# Mutating a minibinder against an HPt domain-containing protein

The target is an HPt domain-containing protein from Gammaproteobacteria.

Target sequence: MMESSEQRIAALFKSYRDDLPVRIHDLESKWEELKRGWNLPCAAEFDIACHNIAGSAPTFDLPEIGEAARVVERDIKALINGEADFNSAKVNEIDVKMHALRNSLKSSLG

Starting binder: SSVFDGVSKEDIEFLRALIRRYRSKGVSKSRVLHFERQFIPDPKSKDVFLEILREEFSEEDEEEDRRQ

Computed backbone of the complex, before any changes:
Amino acid sequence: MMESSEQRIAALFKSYRDDLPVRIHDLESKWEELKRGWNLPCAAEFDIACHNIAGSAPTFDLPEIGEAARVVERDIKALINGEADFNSAKVNEIDVKMHALRNSLKSSLG
Amino acid sequence: SSVFDGVSKEDIEFLRALIRRYRSKGVSKSRVLHFERQFIPDPKSKDVFLEILREEFSEEDEEEDRRQ
Repeated sequence: MMESSEQRIAALFKSYRDDLPVRIHDLESKWEELKRGWNLPCAAEFDIACHNIAGSAPTFDLPEIGEAARVVERDIKALINGEADFNSAKVNEIDVKMHALRNSLKSSLG
Repeated sequence: SSVFDGVSKEDIEFLRALIRRYRSKGVSKSRVLHFERQFIPDPKSKDVFLEILREEFSEEDEEEDRRQ
């Protein structure tokens, strides 16, 4: 009974960690779609997905993943808000940050 | 009637242990609310979670000023 709460917490944390590769793969897929053609509906979905990872990962003891997602989120928000232009230089910058996010997953979960 | 009416003692214990874990790790109240919005979808469970959060973090109000 008492171990039930601790077991449920451990299961919750494991479930989050098990789901993260799928969530990051889905982010990568949205980013590839955006690179094929910038559009605000896809950008908004990407932004929301980044925001959710950035906010939730620290509550699951994954602050490095949270920060990496926040870094990507900042860039996509700047594009959505018109504070930066969607061009090849910006695409390359975001590509680097997406690779950093992928690497943070490997290092945090490995 | 109480927000806890019709909620199992096991569920209450689980949510309280989780919230206490967040408090002990220094997770801010705003970050815990972000968790609640994303991971506690059932309206009744939201009410229970938020009541427990209020109980556990009420002692933290002045401490919160010092952390961020």

Every structure and binding outcome here is a computed prediction, not a measurement.

## Glutamate 10 to glutamine, tyrosine 22 to serine, arginine 31 to methionine, histidine 34 to serine

These four binder mutations are predicted to make it far less sticky toward the target, so the starting design remains the current lead. The mutant cannot be placed reliably. Originally, binder Tyr22 rests on target Thr59 and hydrogen-bonds to its backbone, while His34 covers target His51, Gly55 and Ser56. Small serines may leave both patches bare.

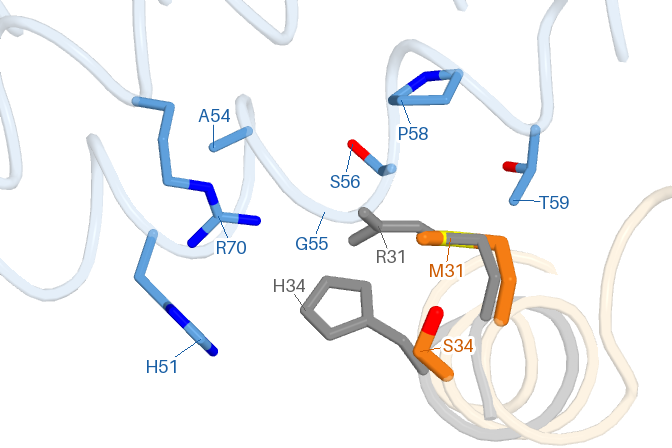
Arginine 31 to methionine and histidine 34 to serine, overlaid on the earlier pose near target His51 and Arg70, with old side chains gray, new ones orange and target residues blue. Only one of the repeated predictions is pictured each time, with dashes for its possible hydrogen bonds; only those that persist from model to model count as bonds in the text.

## Arginine 21 to histidine, tyrosine 22 to phenylalanine, arginine 66 to aspartate, arginine 67 to leucine

This set is a predicted improvement and becomes the current lead. In the binder's first helix, His21 gives up arginine's salt bridge to target Asp61, keeps target Phe13 and adds Ile9. Phe22 loses the hydrogen bond but now touches target Phe13 alongside Thr59.

Added nonpolar contact may outweigh the lost polar bonds, which include two hydrogen bonds elsewhere. Binder positions 66 and 67 make no lasting contact, though no mutation is tested alone.

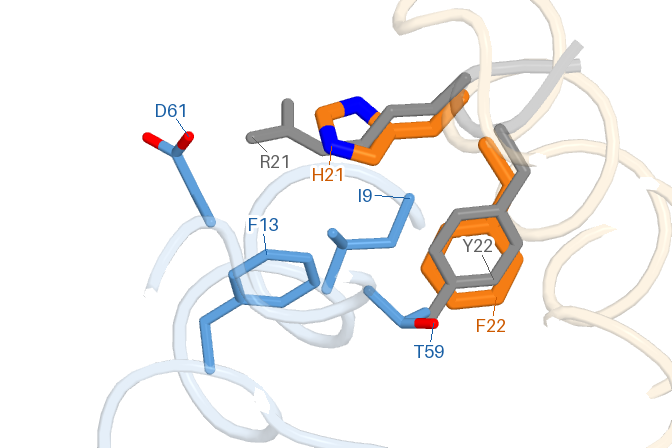
Arginine 21 to histidine and tyrosine 22 to phenylalanine, beside target Ile9, Phe13, Thr59 and Asp61.

## Phenylalanine 14 to serine, arginine 31 to alanine, phenylalanine 35 to tyrosine

This mutant's modelled binding falls far below the current lead's, with no dependable arrangement. In the lead, Phe14 lies against target Arg8 and Ile9, Arg31 against target Pro58, and Phe35 against target Leu12, Thr59 and Phe60. Trimming two side chains while pushing a hydroxyl into a greasy patch is plausibly costly.

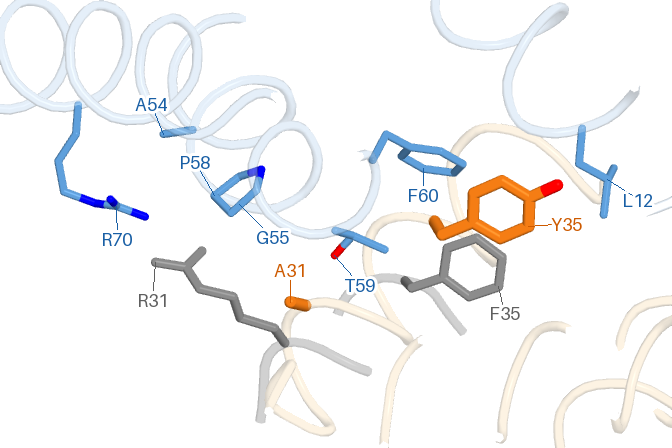
Arginine 31 to alanine and phenylalanine 35 to tyrosine, near target Leu12, Pro58 and Phe60.

## Phenylalanine 14 to isoleucine, alanine 17 to glutamate, leucine 18 to histidine, phenylalanine 39 to tyrosine

Placed in the current lead, these mutations shift predicted binding sharply downward and leave the new contacts uncertain. Binder Leu18 normally meets target Ile9 and Leu12, and Phe39 meets target Tyr16, Ser56 and Phe60. Both patches are largely hydrophobic and may resist more polar partners.

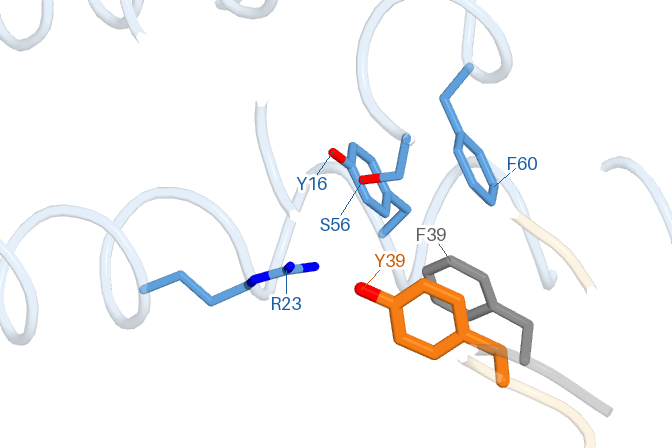
Phenylalanine 39 to tyrosine, overlaid on the earlier pose beside target Tyr16 and Phe60.

## Glutamate 10 to valine, leucine 18 to tryptophan, arginine 31 to proline, glutamine 38 to leucine

These changes render the binder far less sticky in the prediction, with no settled position. Tryptophan may crowd target Ile9 and Leu12, proline can distort the binder's second helix, and leucine cannot reproduce Gln38's hydrogen bond to target Arg23.

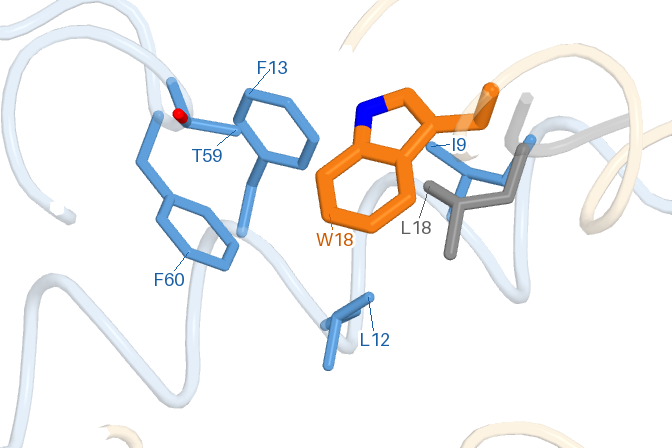
Leucine 18 to tryptophan, among target Ile9, Leu12 and Phe13.

## Leucine 18 to phenylalanine, phenylalanine 35 to tyrosine, phenylalanine 39 to lysine

This trio is a large computed regression from the current lead, and no trustworthy complex emerges. All three original side chains touch the hydrophobic surface around target Leu12 and Phe60. Burying lysine's charge there would probably be expensive, though the other changes could also contribute.

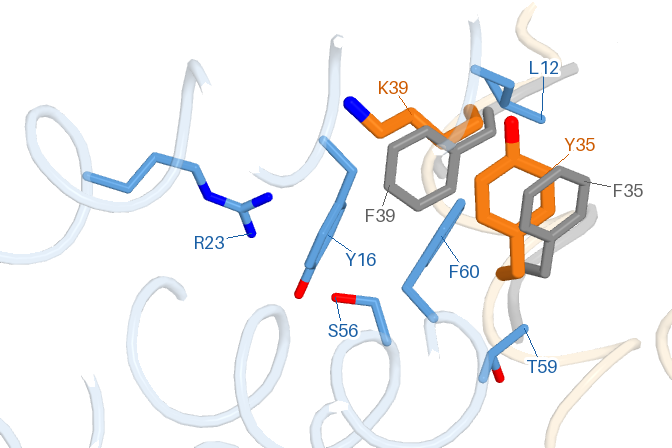
Phenylalanine 39 to lysine and phenylalanine 35 to tyrosine, near target Leu12, Tyr16 and Phe60.

## Glutamate 10 to leucine, phenylalanine 14 to aspartate, histidine 34 to leucine

This mutant underperforms the current lead in predicted binding. Leu10 settles against target Arg8, while Asp14 forms a salt bridge with that arginine and a hydrogen bond to target Ser5. Binder Val3 gains contacts too.

However, position 14 loses target Ile9, Leu34 only grazes the target, binder Asp11 loses its salt bridge, and Phe35 leaves target Leu12. The new interactions apparently fail to repay those losses.

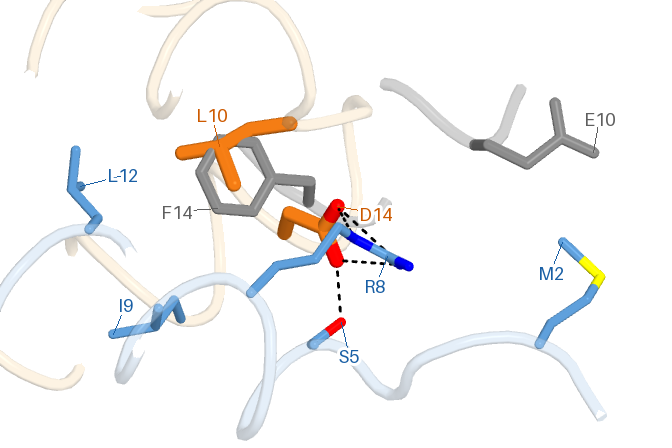
Phenylalanine 14 to aspartate and glutamate 10 to leucine, beside target Ser5, Arg8 and Ile9.

## Leucine 18 to isoleucine, phenylalanine 22 to leucine, arginine 31 to leucine, phenylalanine 35 to tyrosine

Introduced into the current lead, these mutations greatly weaken expected binding and leave the docking unresolved. Similar chemistry does not guarantee similar shape: isoleucine branches nearer the backbone than leucine, and Leu22 may not span target Phe13 and Thr59 as a ring does.

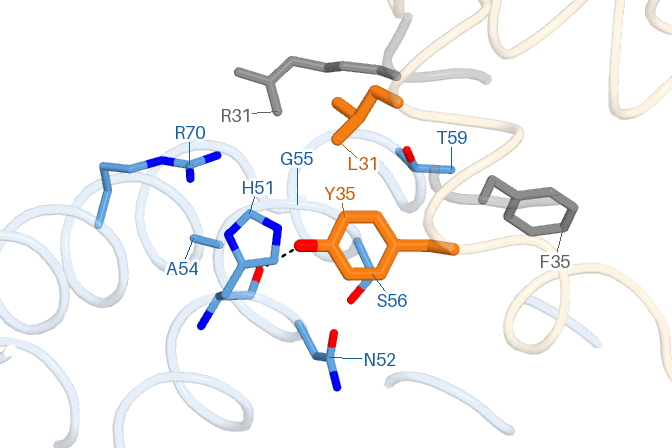
Phenylalanine 35 to tyrosine and arginine 31 to leucine, near target Gly55, Thr59 and Arg70.

## Glutamate 13 to threonine, phenylalanine 22 to serine, phenylalanine 39 to serine

Together these are predicted to make the binder much less sticky, without a clear placement. Glu13 only brushes target Ser5, so the likelier cause is removing the rings that cover target Phe13, Thr59, Tyr16 and Phe60.

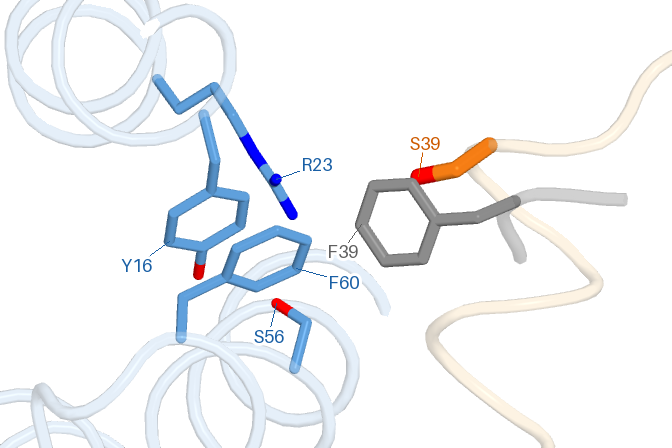
Phenylalanine 39 to serine, beside target Tyr16, Ser56 and Phe60.

## Phenylalanine 14 to leucine, phenylalanine 22 to lysine, arginine 31 to methionine, histidine 34 to arginine

This combination is a steep step back in modelled binding, and its contacts cannot be read reliably. Lys22 would bring charge against target Phe13, while Arg34 would replace a compact ring beside target Asn52 and Gly55 with a long, charged chain. Either could disrupt the fit.

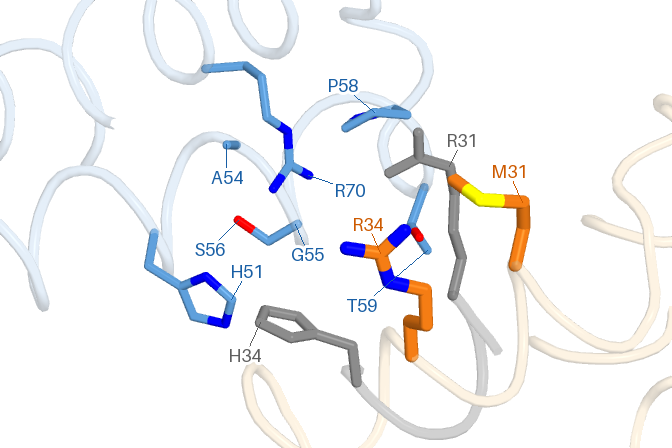
Arginine 31 to methionine and histidine 34 to arginine, near target His51, Gly55 and Arg70.

## Glycine 6 to glutamine, histidine 34 to phenylalanine, glutamate 51 to arginine

This mutant outperforms the current lead in predicted binding and replaces it. Where His34 touches target Asn52 and Gly55, Phe34 also reaches target His51 and Ser56. Glycine has no side chain, so it may offer a flat spot for the larger ring.

The gain comes although binder Gln38 loses its contacts with target Arg23 and Asn52. Binder Gln6 and Arg51 make no persistent contact, making Phe34 the likeliest contributor, though unproven.

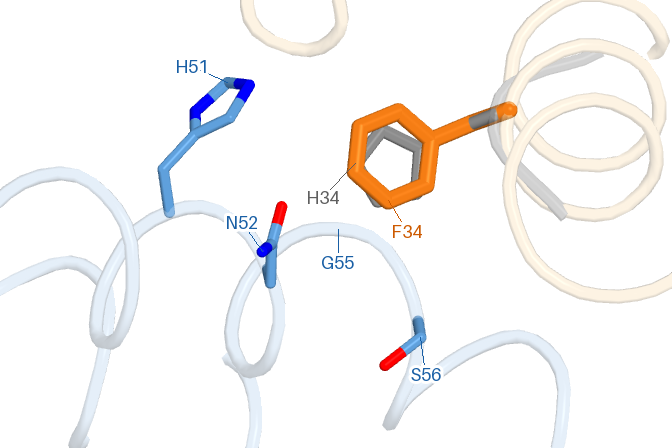
Histidine 34 to phenylalanine, beside target His51, Asn52, Gly55 and Ser56.

## Leucine 15 to phenylalanine, serine 24 to alanine, serine 28 to threonine

Added to the current lead, these mutations leave computed binding about where it was and are not kept. None of these positions steadily engages the target before or after, which fits the result, although binder Phe35 loses touch with target Thr59.

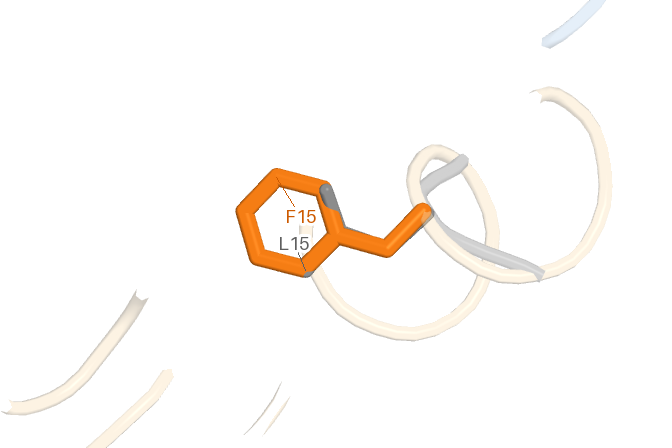
Leucine 15 to phenylalanine, with no target residue close enough to draw.

## Leucine 18 to tyrosine, phenylalanine 35 to leucine, leucine 67 to glutamate

These substitutions are expected to leave the binder far less sticky, and they yield no convincing complex. Binder Leu18 and Phe35 share target Leu12, so enlarging one and shrinking the other may spoil their joint fit. Binder Leu67 has no stable contact to lose.

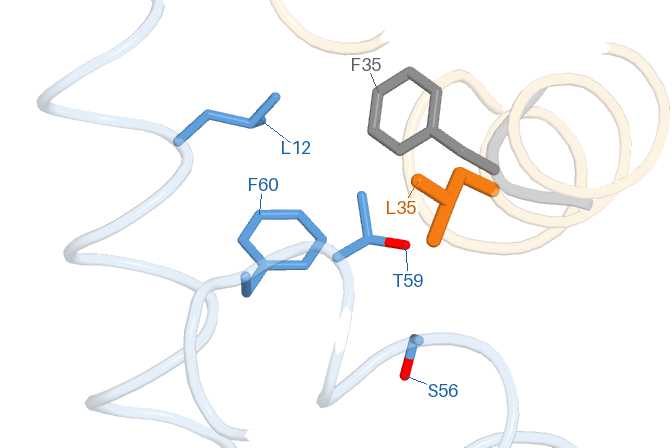
Phenylalanine 35 to leucine, among target Leu12, Thr59 and Phe60.

## Phenylalanine 14 to tryptophan, leucine 18 to arginine, phenylalanine 35 to glutamine, leucine 67 to lysine

This set marks a large predicted regression, with the binder's position uncertain. Arginine and glutamine would put water-loving groups against target Ile9, Leu12 and Phe60, whose side chains offer no compensating hydrogen bonds. The effect of binder Trp14 cannot be separated out.

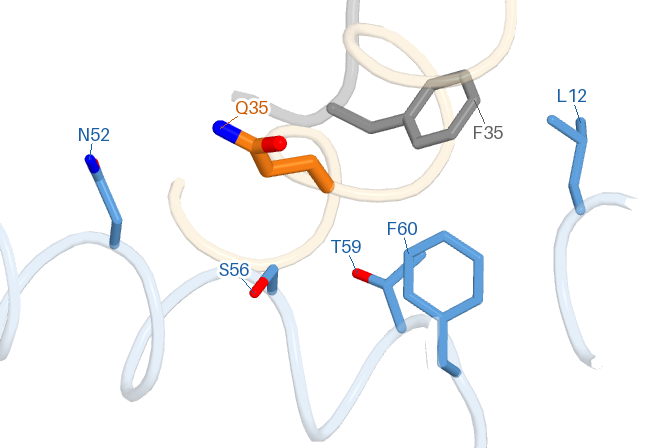
Phenylalanine 35 to glutamine, near target Leu12, Thr59 and Phe60.

## Aspartate 11 to glutamate, leucine 18 to tryptophan, arginine 31 to phenylalanine, aspartate 66 to tryptophan

This mutant's computed binding trails the current lead's by a wide margin, without a reliable geometry. Binder Trp18 may again be too bulky, and Glu11 lengthens the salt-bridge partner of target Arg8.

Binder Arg31 looks awkward near the similarly charged target Arg70. Yet in the lead it also touches target Pro58 and hydrogen-bonds to the backbone of target Gly55, a bond that phenylalanine's ring cannot supply.

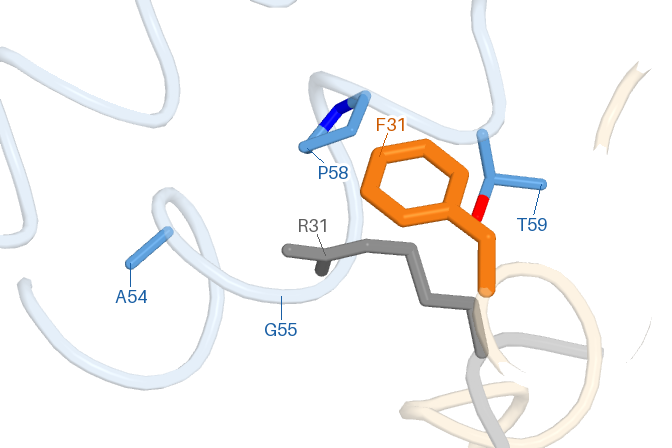
Arginine 31 to phenylalanine, beside target Gly55, Pro58 and Thr59.

## Lysine 9 to glutamine, phenylalanine 14 to tyrosine, phenylalanine 57 to tyrosine, aspartate 66 to glutamate

In the current lead, these mutations leave predicted binding essentially unchanged and are not carried forward. Tyr14 preserves the contacts with target Arg8 and Ile9, suggesting room for a hydroxyl. Glu66 gains a salt bridge to target Arg70 without evident benefit, while binder positions 9 and 57 still make no steady contact.

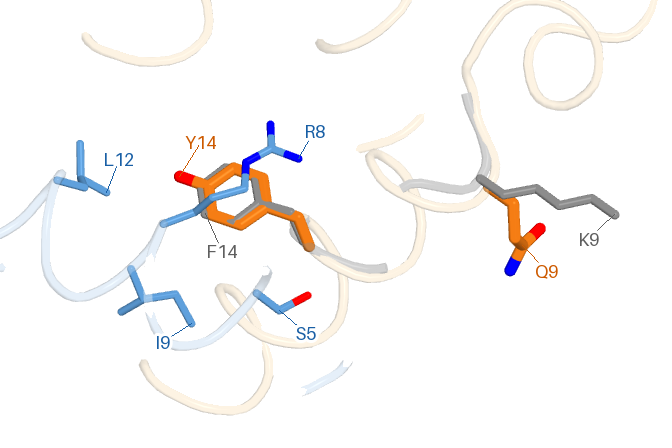
Phenylalanine 14 to tyrosine and lysine 9 to glutamine, with target Arg8 and Ile9.

## Lysine 44 to aspartate, aspartate 47 to alanine, glutamate 62 to aspartate

These changes render the modelled binder about as sticky as before, so the current lead stands. They sit in its third helix and a loop, where neither old nor new side chains hold onto the target.

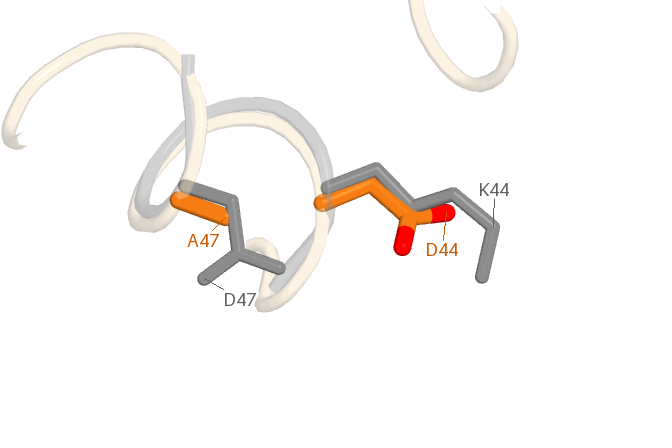
Lysine 44 to aspartate and aspartate 47 to alanine, with no target residue near enough to show.

## What the predictions favor

The best design is predicted to bind far better than the start, with a confidently modelled interface. It carries Gln6, His21, Phe22, Phe34, Arg51, Asp66 and Leu67.

Final binder: SSVFDQVSKEDIEFLRALIRHFRSKGVSKSRVLFFERQFIPDPKSKDVFLRILREEFSEEDEEEDDLQ

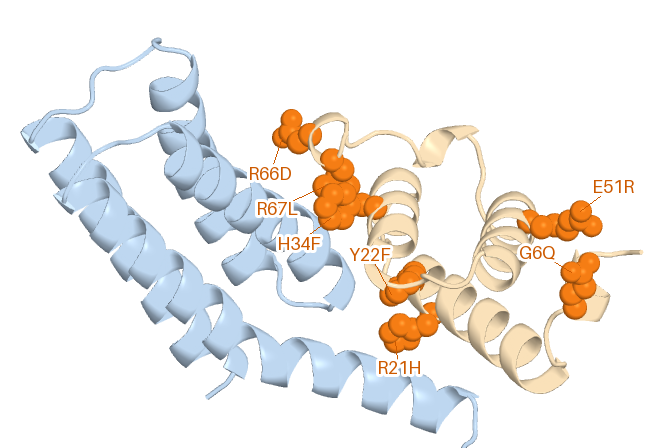
The final complex, with the target pale blue, the binder pale orange and side chains that differ from the start as orange spheres.

The predictions favor a closely fitted, mostly hydrophobic face across two binder helices. Because the mutations come in groups, each positional preference is an inference.

On the first helix, they favor phenylalanine or tyrosine at 14 against target Arg8 and Ile9, Leu18 against target Ile9 and Leu12, and His21 and Phe22 around target Phe13. Asp11 supplies a salt bridge to target Arg8. On the second helix, they favor Phe34 over target Gly55, Phe35 and Phe39 around target Phe60, and Arg31 beside target Pro58.

They argue against small or charged replacements for the interface phenylalanines. Even conservative swaps deserve caution at binder positions 18, 31, 35 and 39, since every mutant altering any of them is predicted to bind far worse.